Researcher: The target is a sporulation-control protein from Aliicoccus persicus, and the site is a group of strands with their adjoining loops.

Target sequence: MYTYLQCNIPGLSLLIEGETNTIELGVPIKGIIEFNSSAQDVTINKLDISLMGVREKGRALKLDRFNVNHSVEIEPNSLLKYPFKMMVDKSKFNINMIVEFDVRINTSIGDFESSSTFVHVLREETQ

Starting minibinder, 71 residues: FNIRLFVFAAKRTVKKLENASESNIDFYKMAAEYFLEASEELEKKVKDKELKKMIKDIIKDIKKALKKANQ

Here is the predicted structure of the unmutated complex.
Amino acid sequence: MYTYLQCNIPGLSLLIEGETNTIELGVPIKGIIEFNSSAQDVTINKLDISLMGVREKGRALKLDRFNVNHSVEIEPNSLLKYPFKMMVDKSKFNINMIVEFDVRINTSIGDFESSSTFVHVLREETQ
Amino acid sequence: FNIRLFVFAAKRTVKKLENASESNIDFYKMAAEYFLEASEELEKKVKDKELKKMIKDIIKDIKKALKKANQ
């Protein structure tokens, strides 16, 4: 497992891990989102994860999205896991892109907004 | 291996470390250290003057950002 993102605030730890450190077209990116609460109740109000294709010039494109748009309660001193699966939209991918894993999470004790850069997608047939 | 895209990714990581919050600075330090190690290995292999200069420049930027983050 590779660490995609790690964030810590008082009372809550967020860890996102994945099975790969590279992105291949047509291969799902699979992983787990882990919330670890300490001694207080935490509500996850919104969980939104995006794969973004980013270029030095031009607009960033959303290549895929994973989201949970309902409240989830986390008991004190407990662990909550969300498996996720994402895939680069082949019709949107450009050879001059890097891919970033963007996260936005709103909770009762704080909001997480962060991103990480993956190693580049290898294309066998791109000119 | 696309060196220009690698350098672009490293530059974005440096920027994120420079703007990191208390909640994510440890993660961005770890990411920057990865890019530093990879950049130093890459510098040894690359012969092209322009690309080598780009790698040397990003190594300097990563080291500066890590030093500031560690205070």

Modeller: Every structure here is predicted, and every change in binding is a computer model's judgement of that structure, not a measurement.

Researcher: Binder Leu5 and Phe8 lie against target Ile98 and its surroundings, Tyr34 grazes target Val119, and Glu22 has no regular partner. What does Leu5His + Phe8Ile + Glu22Thr + Tyr34Val do?

Modeller: Computed binding goes down sharply, and the mutant cannot be placed reliably on the target. Poorer hydrophobic cover of Ile98 is plausible, but no edit is isolated. The start remains the working design.

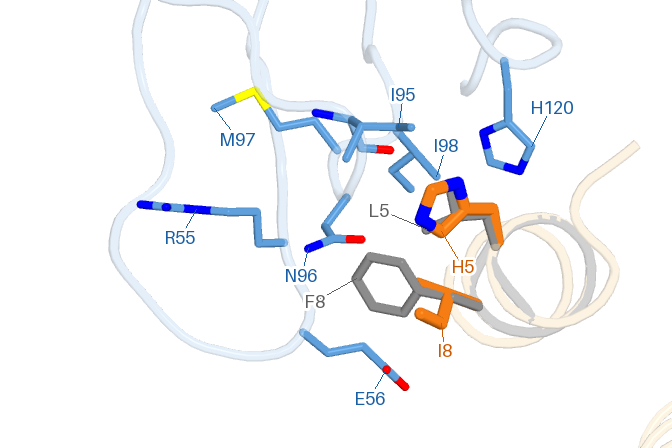
Leu5His + Phe8Ile overlaid on the earlier pose near target Arg55, Asn96 and Ile98, with old side chains gray, new ones orange and target residues blue. The close-ups each come from a single predicted structure, whose polar contacts are dashed; the discussion ignores those that don't recur across predictions.

Researcher: Binder Phe27 rests on target Thr3 through Gln6 and Ser116. What about Phe27His?

Modeller: The modelled interface improves, and the edit is kept. His27 touches target Leu5 and hydrogen-bonds to the Ser115 backbone, while binder Tyr28 gains a bond to that serine. This spot seems to suit a side chain that can hydrogen-bond.

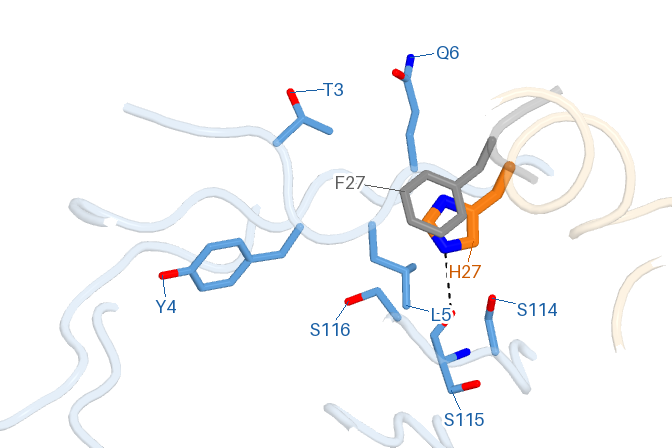
Phe27His beside target Leu5, Gln6 and Ser115.

Researcher: And Tyr28His, where the tyrosine bonds to the side chain and backbone of target Ser115?

Modeller: That is predicted to weaken binding. His28 bonds to target Ser114 instead, and binder His27 also loses its Ser115 bond. The shorter ring probably cannot sustain this network, so tyrosine stays.

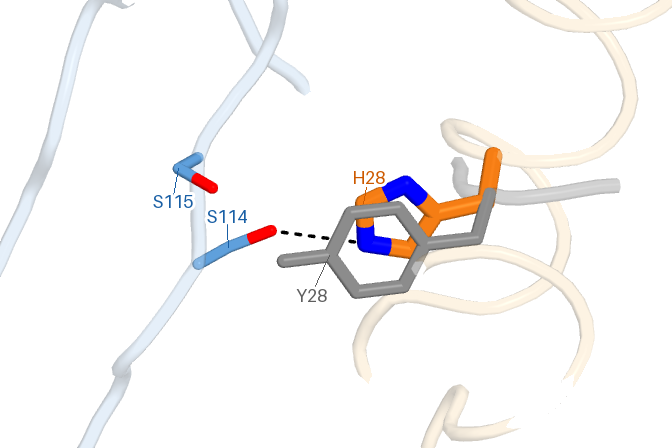
Tyr28His with target Ser114 and Ser115.

Researcher: Binder Arg12 touches target Val54 and forms a salt bridge with Glu100, while binder Asn24 bonds to the target's Glu113 backbone. How does Arg12Gly + Asn24Ser fare?

Modeller: Computed binding goes down. Gly12 makes no lasting contact, and Ser24 only brushes target Cys7 and Ser114. Losing the charge pair may matter, as may putting flexible glycine in a helix, but either edit could be responsible.

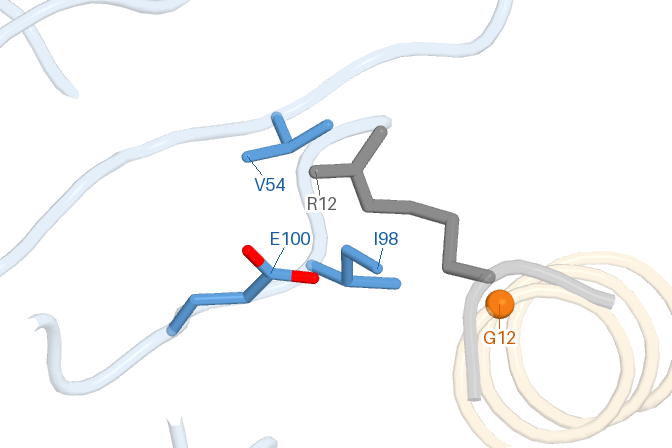
Arg12Gly near target Val54, Ile98 and Glu100.

Researcher: Take Leu5Gly + Phe6Met + Ala9Gly + Phe35Leu. Leu5 and Ala9 cover target Ile98, Phe35 meets target Val119, and Phe6 has no consistent contact.

Modeller: The modelled interface deteriorates. Leu35 still meets Val119 and Met6 skims it, but the glycines hardly reach Ile98. They likely cost both packing and helix stability.

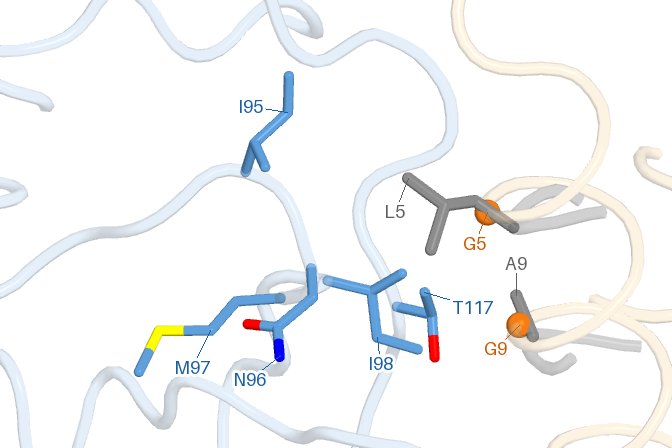
Leu5Gly + Ala9Gly around target Asn96, Ile98 and Thr117.

Researcher: Binder Phe8 lies across target Val54, Arg55, Glu56 and Ile98. What happens with Phe8Tyr?

Modeller: Computed binding is about the same, so Phe8 stays. Tyrosine keeps those contacts and adds a hydrogen bond to the Arg55 backbone, which perhaps only repays the cost of displacing water.

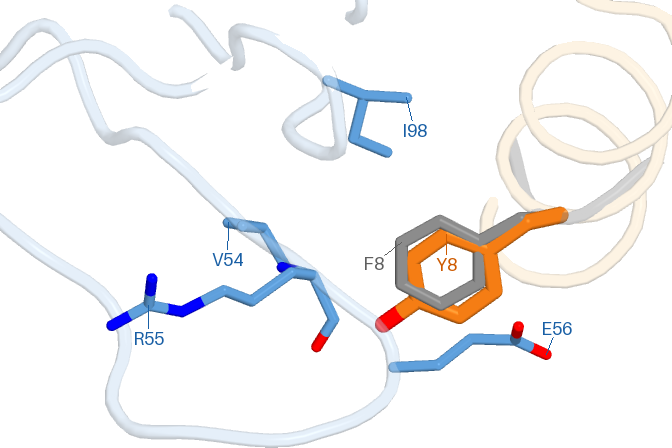
Phe8Tyr against target Val54, Arg55, Glu56 and Ile98.

Researcher: What of His27Asn + Ala31Gln? His27 contacts target Leu5 and the Ser115 backbone, and Ala31 has no regular partner.

Modeller: The pair is predicted to strengthen binding and joins the working design. Asn27 keeps those contacts and adds hydrogen bonds to target Ser114, Ser116 and the Gln6 backbone. Gln31 rests on Ser116 and bonds to the target's Thr117 backbone. Amides both donate and accept hydrogen bonds, which probably suits these strands, though neither edit can take sole credit.

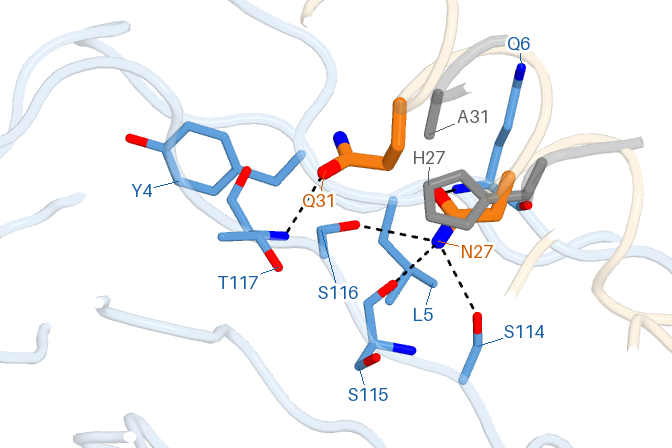
His27Asn + Ala31Gln among target Gln6 and Ser114 through Thr117.

Researcher: Binder Lys16 pairs with target Glu100 and bonds to Ser115. What does Leu5Gln + Phe8Gly + Lys16Trp + Asn27Thr do, given that it also involves the Ile98 cover and the Asn27 network?

Modeller: Computed binding goes down steeply, with no trustworthy placement from which to read contacts. Hydrophobic packing, charge pairing and hydrogen bonding may all suffer together.

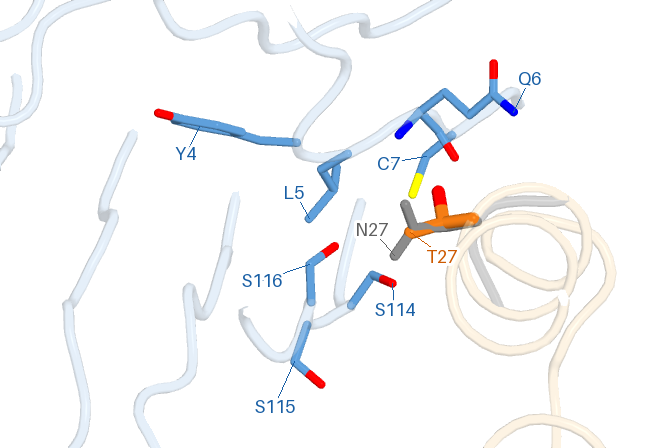
Asn27Thr overlaid on the earlier pose near target Gln6 and Ser114 through Ser116.

Researcher: In the binder's loop, Glu22 grazes target Asn8, and Ser23 bonds to it backbone to backbone. With Leu5 and Lys16 placed as before, how about Leu5Gln + Lys16Tyr + Glu22Asp + Ser23Gly?

Modeller: The modelled interface deteriorates greatly. Gln5 bonds to the target backbone at Ile95 and Met97, and Tyr16 to target Glu100, but the lysine's salt bridge and the loop's Asn8 bond are gone. The new bonds apparently cannot compensate.

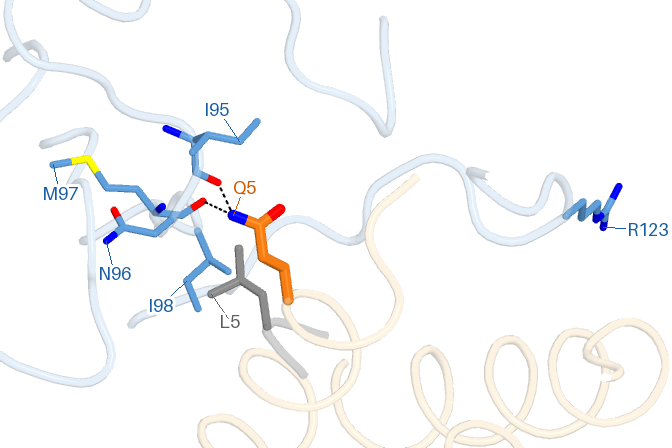
Leu5Gln beside target Ile95, Met97 and Ile98.

Researcher: And Leu51Lys, in the binder's third helix, where leucine makes no sustained target contact?

Modeller: Predicted binding holds level. Lysine finds no partner either, presumably being too far away, and is not kept.

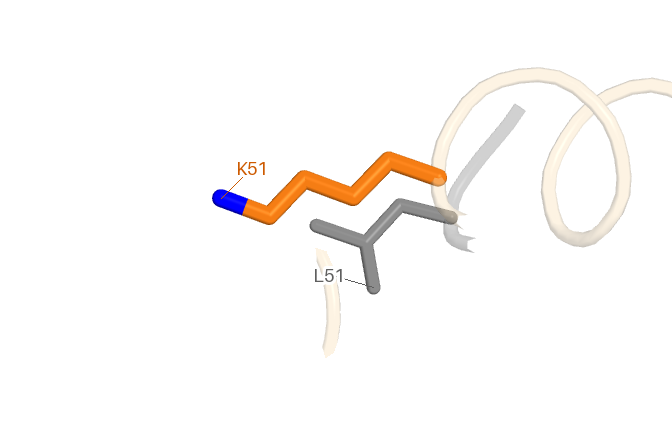
Leu51Lys, with no target residue near enough to draw.

Researcher: Consider Asn2Ser + Lys16Ile + Asp26Glu + Met30Thr. Asn2 is free of the target, Lys16 pairs with target Glu100, Asp26 skims target Gln6 and Asn8, and Met30 covers target Thr3 and Gln6.

Modeller: This mutant is predicted to weaken binding greatly. Glu26 and Thr30 bond to Gln6, but binder Asn27 loses its backbone-to-backbone bond there, and Ile16 cannot form the salt bridge. Charge loss is again a suspect, though not isolated.

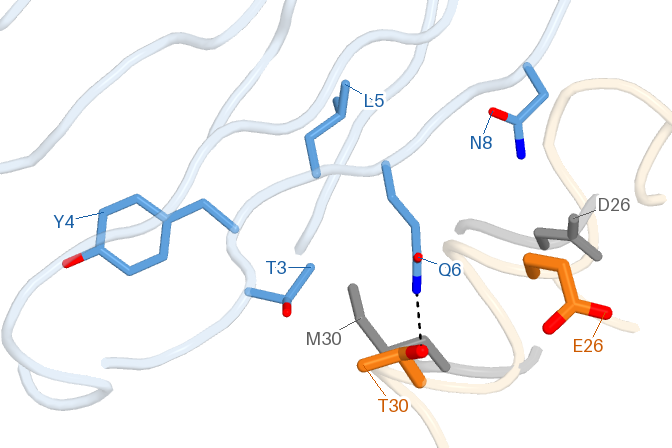
Asp26Glu + Met30Thr along target Thr3, Gln6 and Asn8.

Researcher: What about Ala9Met + Ser23Gly, where Ala9 touches target Ile98 and Ser23 bonds to target Asn8?

Modeller: Computed binding goes down a long way. Met9 reaches target Ile98 and Thr117, and Gly23 keeps the Asn8 bond, so their own contacts don't explain it. Binder Asn27 loses bonds to target Gln6 and Ser116, suggesting that extra bulk or a looser loop shifts the fit.

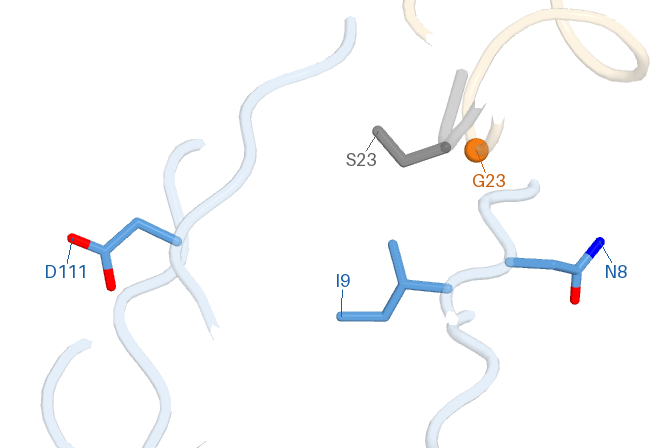
Ser23Gly near target Asn8, Ile9 and Asp111.

Researcher: Binder Phe1 and Ile3 lack regular partners, Thr13 brushes target Thr117, and Met30 lies on target Thr3 and Gln6. What comes of Phe1Ile + Ile3Pro + Thr13Val + Met30Leu?

Modeller: Computed binding goes up, and this becomes the working design. The edited positions barely change their contacts, but binder Gln31 gains bonds to target Ser116 and the Tyr4 backbone, and binder Tyr34 to the target's Thr3 backbone. The benefit may be indirect, through better seating of the second helix.

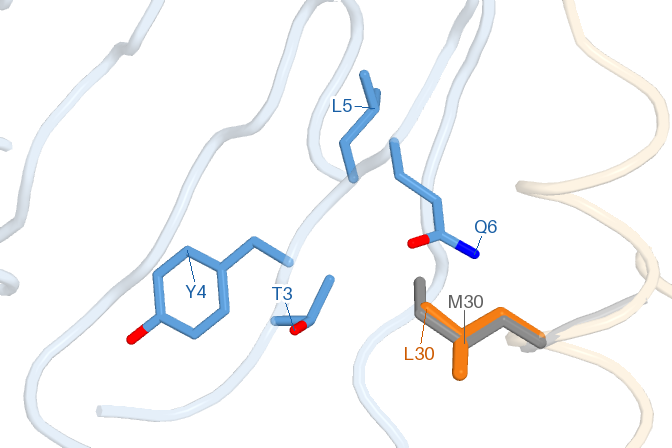
Met30Leu against target Thr3 through Gln6.

Researcher: How does Leu5Asn + Lys16Tyr + Asn27His + Tyr28Ser compare? On the target, Leu5 covers Asn96 through Ile98, Lys16 pairs with Glu100, and Asn27 and Tyr28 bond to the run of serines.

Modeller: The modelled interface deteriorates severely. Asn5 and Tyr16 make hydrogen bonds, but the lysine's salt bridge goes. His27 trades the asparagine's network for packing and a bond to the target's Tyr4 backbone, while Ser28 loses touch. Several losses probably add up.

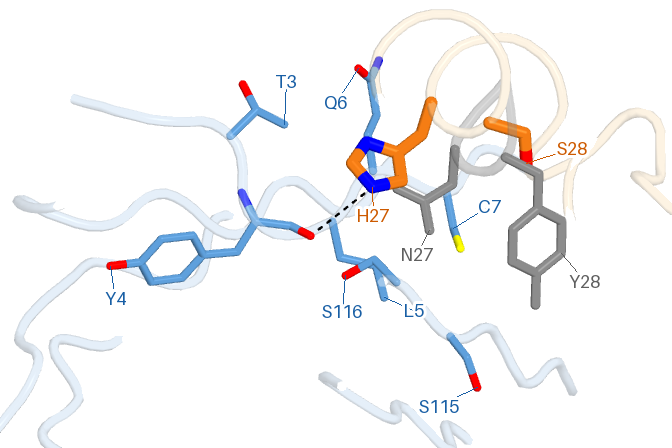
Asn27His + Tyr28Ser near target Tyr4, Gln6 and Ser115.

Researcher: And Arg12Leu + Tyr28Asp + Leu30Met + Phe35Tyr? Their main target partners beforehand are, respectively, Glu100, the serines, Thr3 with Gln6, and Thr117 with Val119.

Modeller: That is predicted to weaken binding. Tyr35 adds a bond to the target's Phe118 backbone and Met30 keeps Thr3, but Leu12 and Asp28 make only glancing contact. Losing the arginine's salt bridge and Tyr28's bonds likely outweighs the gain.

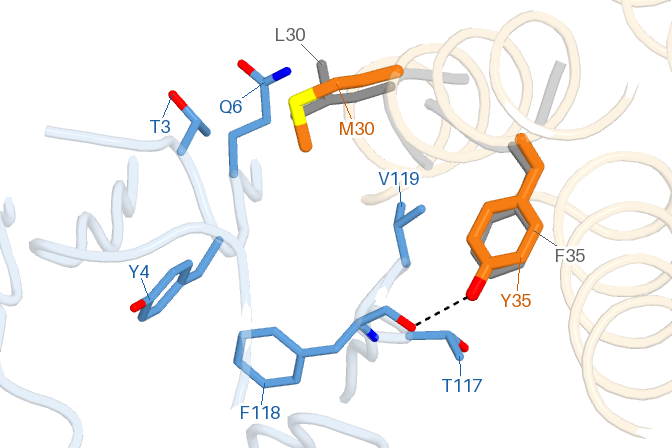
Leu30Met + Phe35Tyr with target Thr3, Phe118 and Val119.

Researcher: What does Leu5Ile + Phe8Tyr do, where both old residues cover target Ile98?

Modeller: The modelled interface is about as good, and the working design stands. Ile5 retains only target Asn96, while Tyr8 leaves target Val54 and bonds to the Arg55 backbone. Small losses and gains may cancel.

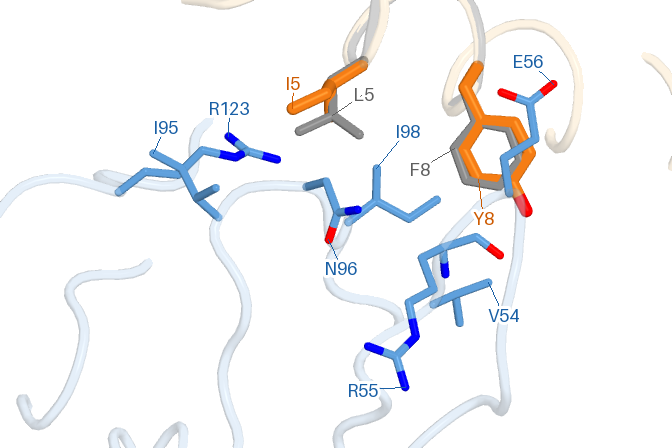
Leu5Ile + Phe8Tyr around target Arg55, Asn96 and Ile98.

Researcher: And Ala9Ser, where alanine also touches target Ile98?

Modeller: Computed binding is essentially unchanged, so alanine stays. Serine keeps the contact, probably because it is similarly small.

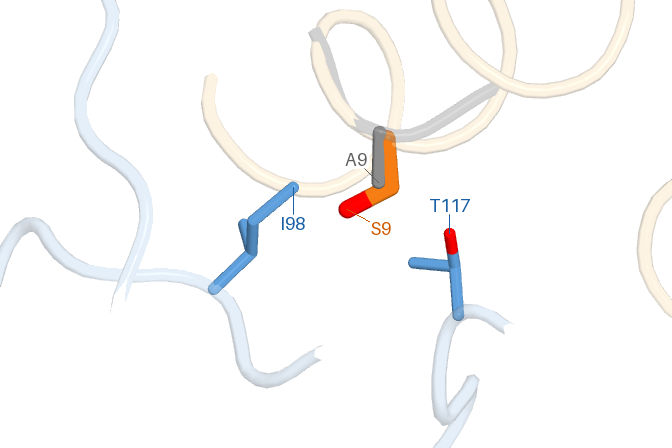
Ala9Ser beside target Ile98 and Thr117.

Researcher: Which design is best overall?

Modeller: The one carrying Phe1Ile + Ile3Pro + Thr13Val + Phe27Asn + Met30Leu + Ala31Gln. Its interface is confidently modelled, and its predicted binding is far better than the start's.

Its sequence: INPRLFVFAAKRVVKKLENASESNIDNYKLQAEYFLEASEELEKKVKDKELKKMIKDIIKDIKKALKKANQ

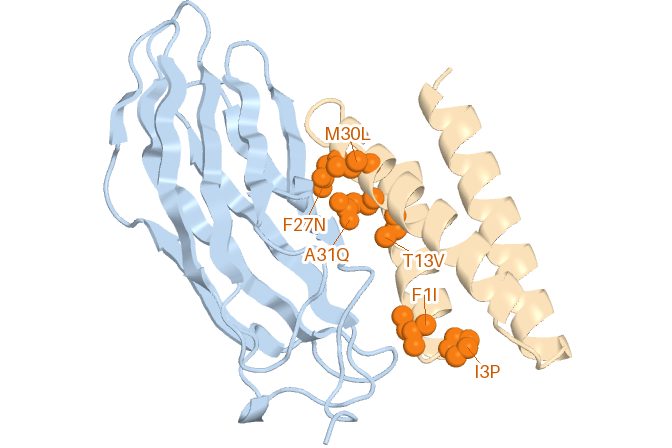
The whole final complex, with the target pale blue, the binder pale orange and side chains that differ from the start as orange spheres.

Researcher: What does this target want from a binder?

Modeller: On the binder's first helix, the predictions favor a hydrophobic residue at 5, an aromatic at 8 and a small one at 9 around target Ile98, with Arg12 and Lys16 facing target Glu100. On the second, they favor Asn27, Tyr28 and Gln31 hydrogen-bonding to the target's serines and strand backbones, flanked by packing from Leu30 and Phe35. They disfavor mutants that remove those positive charges, shorten Tyr28 or put glycine at the interface, although most of that evidence comes from combined edits. An added hydrogen bond alone does not guarantee better computed binding.